Interviewer: The target is a SagB family peptide dehydrogenase from Corynebacterium.

Its sequence: MRVPNTEFIIKNPFPSEIDDAAENYVEATKVHRRTMGLDLPNISKVSAMTEVIKATFHSTKSMSGPRDILLPEPGSIAFEKQSQEQPINDRLADVLRRRSSVREILPSAPISLEILSYLLWCADGVTKEIQPGQRGRTAPSAVALYPRDIYCVTSTNNALPTLSGATWHYNPYTHALEWISDSGLEKVFDYEWHQSVIEHAQACLIVSGNFWRNRFKYNLRGTRFAHLEAGMVTENFLLASTVCGVQAMPFGGYFDDELAQSCGMDGLHEAPLSVVLFGGQVNGHDA

The starting minibinder: PTNLSPAEQRAELEAYKAQVRRTYEEHGAETGLTRAAAERIAELAEELADGEGDLEELIDLLYSLPPHDEHAIALRAYMKRFKANVLGQ

Here is the predicted structure of the unmutated complex.
């Protein structure tokens, strides 16, 4: 496994004698192979409880009362035509209506480098300089600290031959995949029920939390920001996948510390927060 | 690699051993952490800091504790901090 050649990971700069509620929270949310049978009822079996299932059909609280304001239909907004360009909002609404997670990734041709490049840039690429020495990204970050890293694990069997069977780090500043190891998707997800889930997947995207990159400023609150921002990166990727007709499936069934280790994360200062399995395009660009 | 000096690494090791001791002394019945296991974990931490010892044995001891107990969770988080900051892993 190749070790990152940077010292940009900020570790806890304070003595570790104090119990750390953020580190304990992250640790508590993990799934471990050794204890999976005790963890699974908390994560995977809600659907077996009939009363809970019925409650999920109305997944919002209601506080309806005489001071309610009924909002206009969202499509009632009129966008004035500007020169030769259309407002992006109409195209955004179309993508949001189409965005859907697949339940199973179907066989497809390998994703091109051009499509993969676009997907990674949309997730958390560099946009432009927002002030001297500081560049913005396609996903936001509090004070532009970006307490995250992005990894791509490619399939040995289904990915483009030049990317076959490896773990990569996405560097947004060079717009490049940095090789970490020859551990491909099938090695990283090696538990028996993983195999059917990843069968036709071509890669996965992993968004980590790199917690001390912002905790030196925000302490415990920084951990909350890292989780929220990982979700924003993930949603950008899902929207971009819809634009490209790429099959995407958010996936929570991984073993946290094993996934962390495969990417060179220590599982404490950096840990996986989000995983999306993805495949190629299916028949028709806009499936 | 670790960003800590040898003195800071030593302080981190002692903090971990103190946490294991406190967990046994104050919460041993709740966590199921026995005196023998607590003493072995502390011994393993010292051995690992010296470049010896069996990290897998340390992991097995910590994961034998109830997975949702708050003190067991804290010990596992501490082990990872020790691993990163003292062992450079």
């Amino acid at each position: 496994m190749r070790v990152p050649n940077t010292e940009f990971i900020i570790k806890n700069p304070f003595p570790s004698e104090i119990d750390d509620a953020a580190e304990n929270y992250v640790e508590a949310t993990k799934v471990h192979r050794r204890t999976m049978g005790l963890d699974l009822p908390n994560i995977s079996k809600v659907s077996a409880m009939t009363e809970v299932i019925k409650a999920t059909f109305h997944s919002t609280k209601s506080m309806s009362g005489p001071r309610d304001i009924l909002l206009p239909e969202p499509g009632s907004i009129a966008f004035e035509k500007q020169s030769q360009e259309q407002p992006i909002n109409d195209r955004l609404a179309d993508v949001l209506r189409r965005r859907s997670s697949v339940r199973e990734i179907l066989p497809s041709a390998p994703i091109s480098l051009e499509i993969l490049s676009y997907l990674l840039w949309c997730a958390d690429g560099v946009t432009k300089e927002i002030q001297p020495g500081q560049r913005g990204r396609t996903a936001p970050s509090a004070v532009a600290l970006y307490p995250r890293d992005i990894y791509c694990v490619t399939s040995t069997n289904n990915a483009l031959p030049t990317l076959s069977g490896a773990t990569w780090h996405y560097n947004p500043y060079t717009h490049a995949l940095e090789w970490i190891s020859d551990s491909g998707l099938e090695k990283v997800f090696d538990y028996e029920w993983h195999q059917s889930v990843i069968e036709h997947a071509q890669a996965c995207l992993i968004v980590s939390g790199n917690f001390w990159r912002n905790r030196f400023k925000y302490n415990l609150r920084g951990t909350r920001f890292a989780h929220l921002e990982a979700g924003m990166v993930t949603e950008n990727f899902l929207l971009a996948s819809t634009v490209c007709g790429v099959q995407a499936m958010p996936f929570g069934g991984y073993f946290d510390d094993e996934l962390a280790q495969s990417c060179g994360m220590d599982g404490l200062h950096e840990a996986p927060l989000s995983v999306v399995l993805f495949g190629g395009q299916v028949n028709g660009h806009d499936a | 690699p670790t960003n800590l000096s040898p003195a800071e690494q030593r302080a981190e090791l002692e903090a971990y051993k103190a946490q294991v001791r406190r967990t046994y002394e104050e919460h041993g019945a709740e966590t199921g952490l026995t005196r023998a296991a607590a003493e072995r974990i502390a011994e393993l931490a010292e051995e690992l800091a010296d470049g010896e010892g069996d990290l897998e044995e340390l992991i097995d001891l910590l994961y034998s504790l109830p997975p949702h107990d708050e003190h067991a969770i804290a010990l596992r988080a501490y082990m990872k901090r020790f691993k990163a900051n003292v062992l450079g892993q």

Designer: Every structure and outcome here is a computed prediction, unverified by measurement.

Interviewer: The first trial combines E12H, I73F and K80H in the binder. How would you describe their impact on binding?

Designer: Negative, most likely. At the start, E12 in helix 1 hydrogen-bonds to target S16. In helix 4, I73 rests against target N24, E27 and A28, and K80 forms salt bridges with target E27 and D257. A mostly neutral histidine could forfeit those bridges, but the variant has no reliable placement, and no single swap can be blamed.

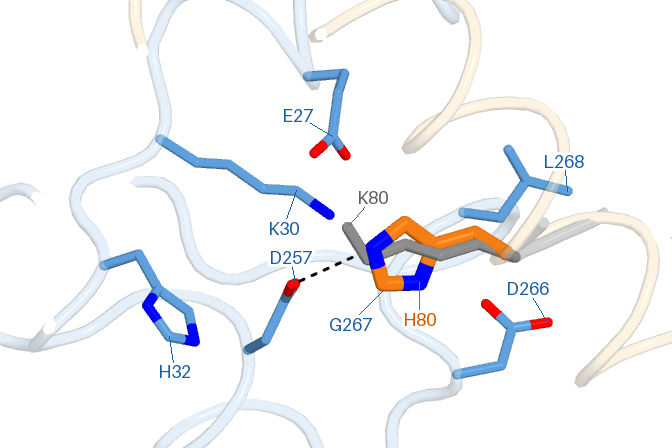
K80H, with the old side chain gray, the new one orange and target residues, including E27 and D257, blue. Throughout, dashed lines are the polar contacts of just the one model drawn; some don't hold up in repeat predictions, and the text doesn't count them.

Interviewer: Does E12F render the binder less effective?

Designer: No, it is predicted to be more effective, and becomes the working design. The hydrogen bond to target S16 gives way to contact with target P15. Aromatic rings sit well against proline, which may explain the gain.

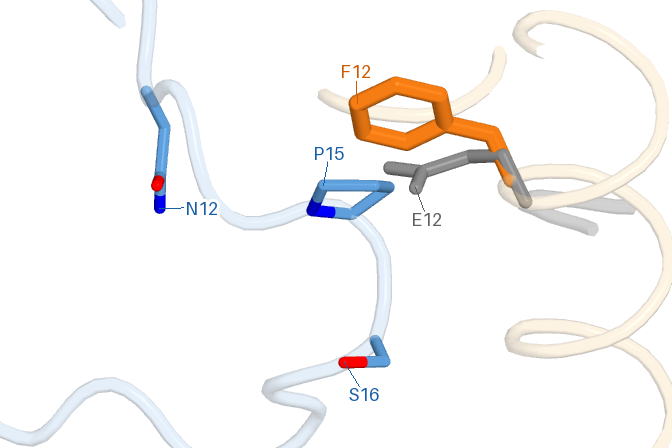
E12F beside target P15 and S16.

Interviewer: I'm deciding whether to order A77T. Does it bind better or worse than the working design?

Designer: Worse; predicted binding drops, so alanine stays. In helix 4, A77 lies against target E27, whereas threonine touches target E23 and hydrogen-bonds to N24. Binder Y63 also gains a hydrogen bond to target E27. These contacts don't explain the drop.

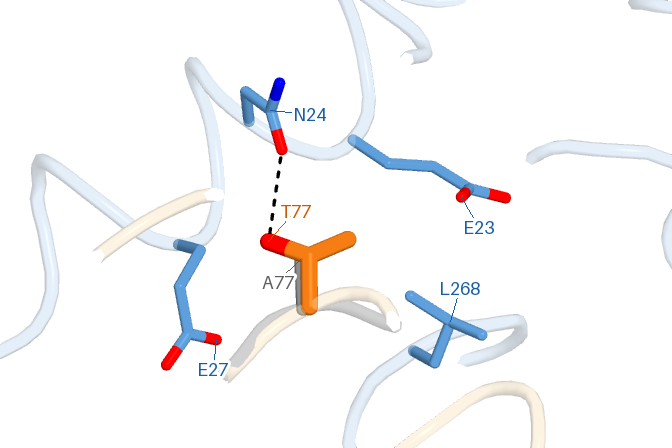
A77T with target E23, N24 and E27.

Interviewer: What impact does P1M have?

Designer: Probably a negative one, so it is left out. At the binder's N-terminus, either residue only grazes target K11, while binder F12 adds contact with target S16. Nothing there accounts for the loss.

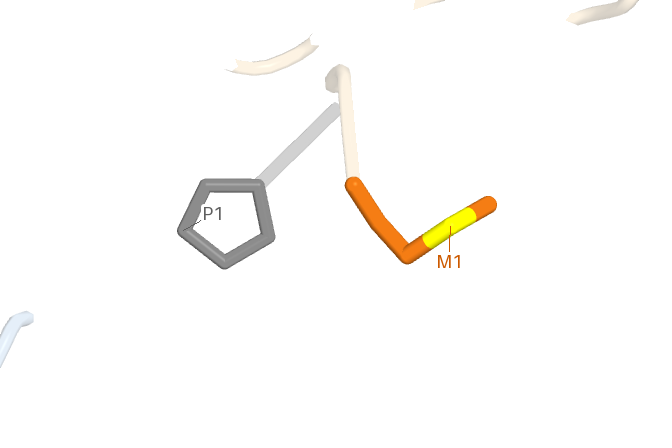
P1M, with the old binder laid onto the new pose and no target residue near enough to draw.

Interviewer: Does I59F make the binder less effective?

Designer: Yes, by prediction, so isoleucine stays. From helix 3 it brushes target R34, while phenylalanine finds no lasting partner. Binder Y63 and A77 gain contacts with target E27 and N24 respectively, so the cause is unclear, though the ring may fit poorly.

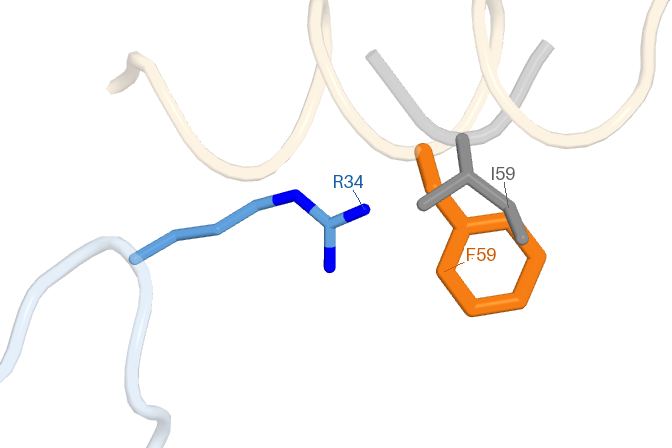
I59F with target R34.

Interviewer: Is a variant with A15K, R76M and K80E better or worse?

Designer: Far worse in the prediction, with no dependable bound arrangement. A15 in helix 1 only skims target P15 and I18, but R76 and K80 in helix 4 both pair with target E27, and K80 also with target D257. Removing one positive charge and reversing another plausibly spoils the match to this acidic patch. The working design stands.

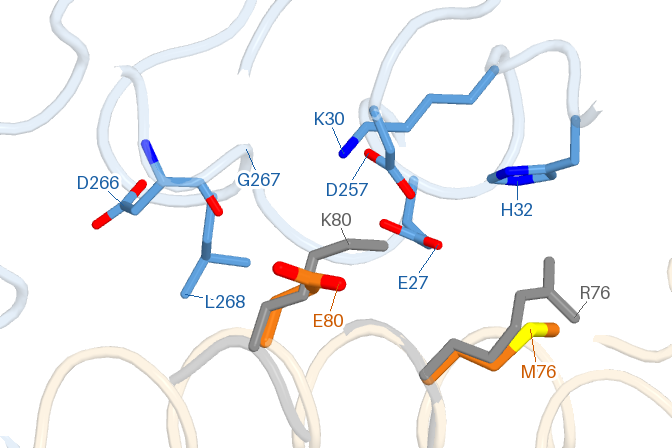
K80E and R76M laid onto the earlier design's pose, near target E27 and D257.

Interviewer: How would you describe the impact of A18N, Q19K and Y78W together?

Designer: Positive, most likely, and all three join the working design. In helix 1, position 18 makes no persistent contact either way, while position 19 trades contact with target I18 for a salt bridge to target D19. In helix 4, Y78 touches target I18 and hydrogen-bonds to the backbone of P15; tryptophan covers target E17 and I18 and hydrogen-bonds to D19. Binder R81 also gains a bond to the backbone of target S16. A positive charge and a broad ring seem suited to this acidic, partly hydrophobic loop, but the credit belongs to the set.

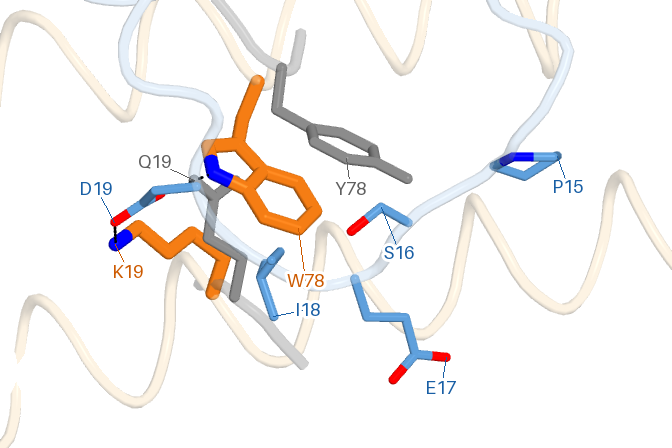
Y78W and Q19K with target E17, I18 and D19.

Interviewer: Do A11Y, D60L and R81L render the binder less effective?

Designer: Yes, far less in the model, which cannot place the variant with confidence. A11 in helix 1 has no regular partner, but D60 in helix 3 pairs with target R34. R81 in helix 4 forms a salt bridge with target E23, bonds to the backbone of target S16 and I18, and leans on target L268. Leucines cannot supply those polar interactions, a likely reason for the loss. None of these swaps is kept.

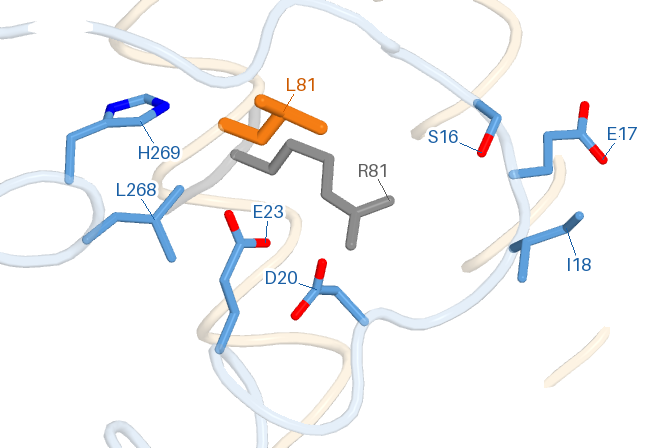
R81L with target S16, I18, E23 and L268.

Interviewer: Would K19E, D60P and A84Q together bind better or worse?

Designer: Much worse is the expectation, so they are dropped. No trustworthy pose emerges, but glutamate would put like charge near target D19, and proline would remove the bridge to target R34 and could distort helix 3. A84 in helix 4 only grazes target D266 and H269; glutamine's part is unknown.

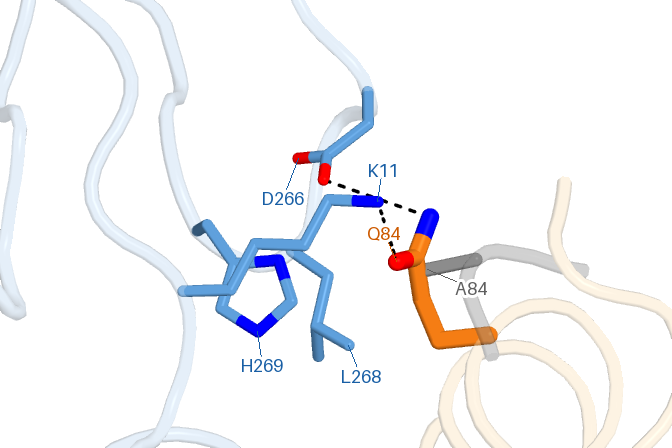
A84Q near target D266 and H269.

Interviewer: What is the impact of R81E alone?

Designer: Strongly negative, most likely, so arginine stays. Glutamate still touches target L268, but loses the backbone bonds and faces target E23 with like charge. Binder W78 also loses contact with target E17. Repulsion probably adds to the cost of the missing bonds.

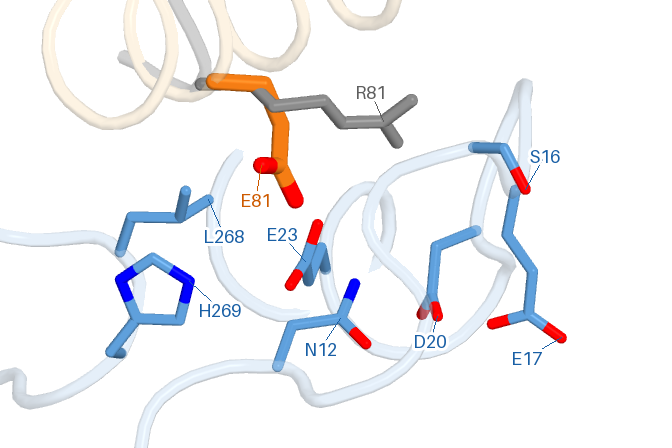
R81E with target E23 and L268.

Interviewer: Does I73G make the binder less effective?

Designer: Yes, predicted binding falls sharply, and isoleucine is retained. It spans target N24, E27 and A28, whereas glycine scarcely reaches E27. Binder Y63 also loses its hydrogen bond to target H32. Glycine likely leaves a gap against the target helix and may loosen the binder's own.

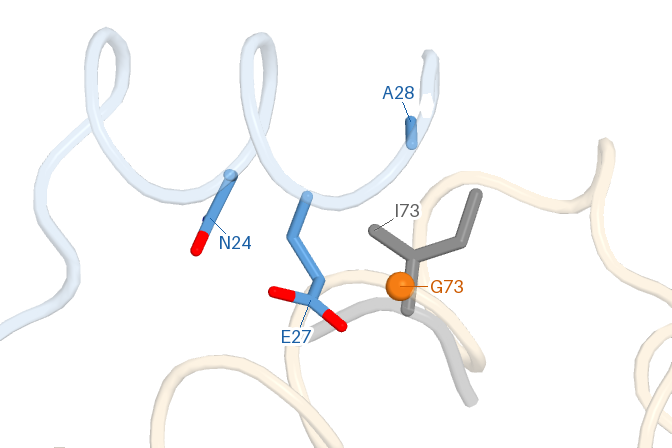
I73G with target N24, E27 and A28.

Interviewer: If I order R81W, should I expect better or worse binding?

Designer: Expect far worse; the working design stands. Tryptophan keeps contact with target L268 but none of arginine's polar bonds, and binder W78 again loses target E17. Since no negative charge is added here, those bonds appear to matter in themselves.

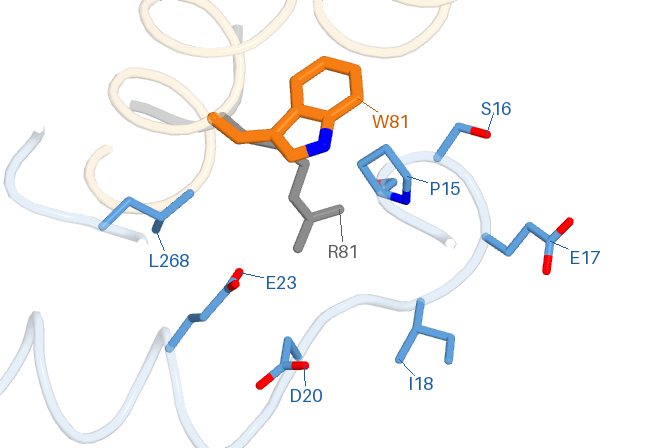
R81W with target S16, E23 and L268.

Interviewer: How do D60W, I73S and A74T affect binding?

Designer: Very negatively, most likely, so none carries forward. Tryptophan gives up the bridge to target R34, serine retains only target A28, and position 74 in helix 4 stays marginal beside target N24. The binder shifts: its L4, F12 and A15 gain contacts around target P15 and I18, but its K19 and E56 lose salt bridges and Y63 a hydrogen bond. The damage seems spread across the interface.

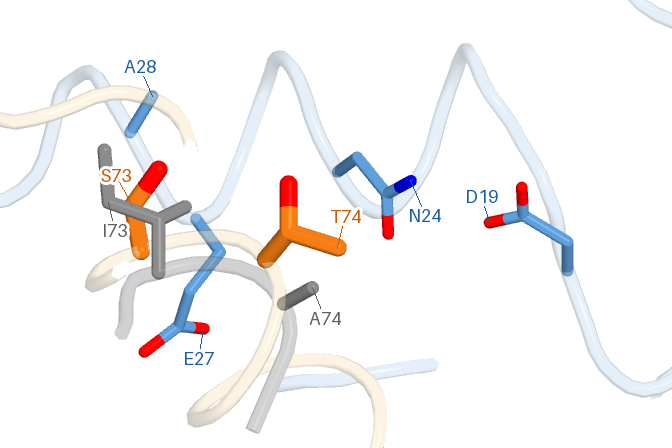
I73S and A74T with target N24, E27 and A28.

Interviewer: Does A15R render the binder less effective?

Designer: No, it is modelled as about equally effective, and alanine stays. Both residues lie against target E17, and arginine adds a salt bridge to it, while binder Y63 gains a hydrogen bond to target E27. The new charge pair may only just repay the cost of shedding water and ordering a flexible side chain.

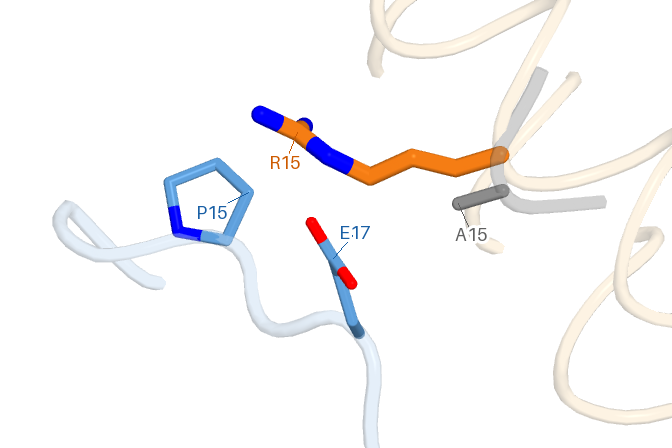
A15R with target P15 and E17.

Interviewer: Is the variant with D60Q, R81H and A84T better or worse?

Designer: Far worse, as computed, so it is set aside. Glutamine hardly reaches target R34. Histidine touches target L268 and hydrogen-bonds to E23, without arginine's salt bridge or backbone bonds. Binder Y63 loses contacts with target H32 and R34, and binder A77 with target E27. Threonine meets target K11 and bonds to D266, and binder H68 bonds to target D39, but these gains apparently cannot compensate.

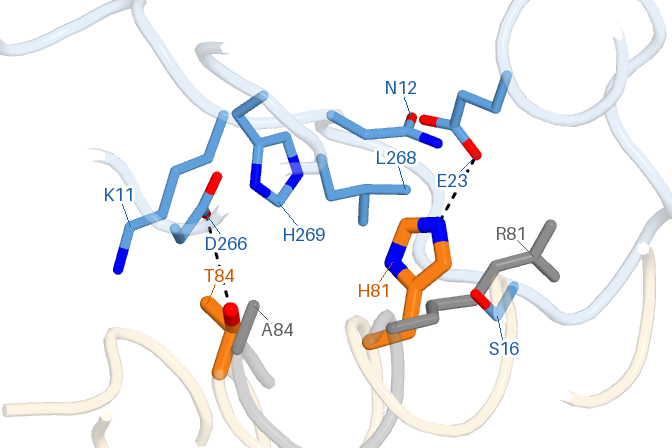
R81H and A84T with target K11, E23 and D266.

Interviewer: How would you describe the impact of W78L?

Designer: Negligible, most likely, and tryptophan stays. Leucine keeps target I18 but gives up E17 and D19. Elsewhere, binder E8 reaches target P15, binder R81 moves a backbone bond from target S16 to E17, and binder Y63 and R76 lose polar contacts. Hydrophobic cover for target I18 may be this position's main job.

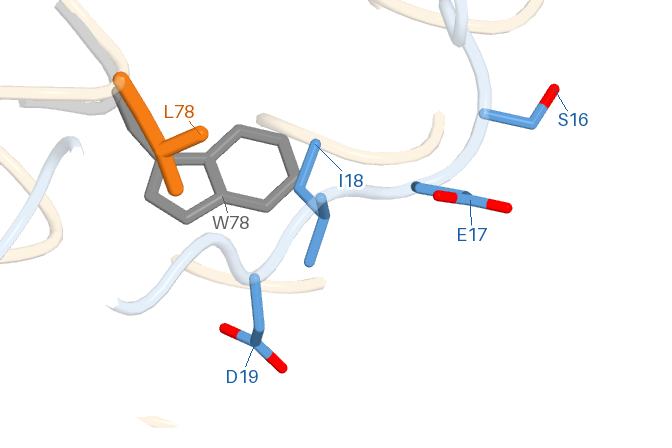
W78L with target E17, I18 and D19.

Interviewer: Does A77T make the current working design less effective?

Designer: No, more effective in this prediction, and it is kept. Threonine again exchanges target E27 for contact with E23 and a hydrogen bond to N24, and this time binder H68 gains a hydrogen bond to target D39. The same swap ranks worse without A18N, Q19K and Y78W, so its value seems to depend on context. Its own contacts don't explain the reversal.

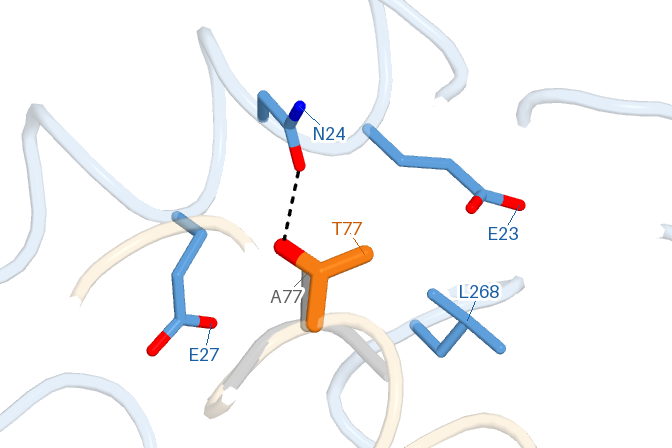
A77T beside target E23, N24 and E27.

Interviewer: Which design ranks best overall?

Designer: The one carrying E12F, A18N, Q19K, A77T and Y78W, predicted to bind far better than the start, with a confidently modelled interface: PTNLSPAEQRAFLEAYKNKVRRTYEEHGAETGLTRAAAERIAELAEELADGEGDLEELIDLLYSLPPHDEHAIALRTWMKRFKANVLGQ

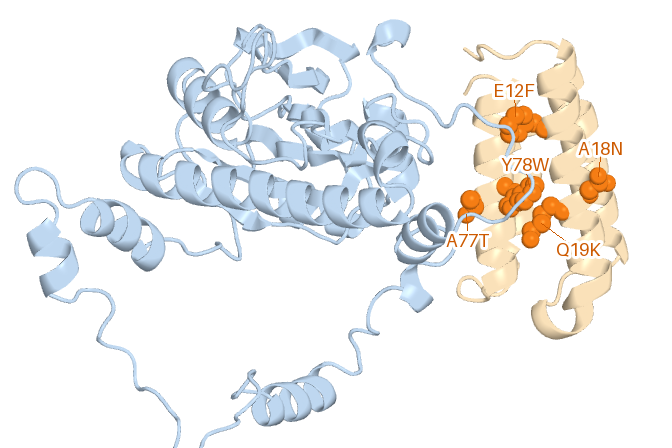
The final complex, with the target pale blue, the binder pale orange and side chains that differ from the start as orange spheres.

Interviewer: What does this target want from a binder?

Designer: The predictions favor positive charge and close packing along helix 4. The clearest cases are arginine at 81, for target E23 and the nearby loop backbone, and isoleucine at 73, against the target helix. Binder R76 and K80 meet the target's E27 and D257 patch, binder K19 meets target D19, and binder E56 and D60 supply negative charge for target R34, though no trial isolates these pairings.

They also favor phenylalanine at 12 for target P15 and a sizeable hydrophobic residue at 78 for target I18, with threonine at 77 helping only in the later background. They disfavor replacing R81, stripping the side chain from 73, P1M, I59F, and combinations that remove the salt bridges at 60, 76 or 80. Extra contacts alone do not reliably improve predicted binding.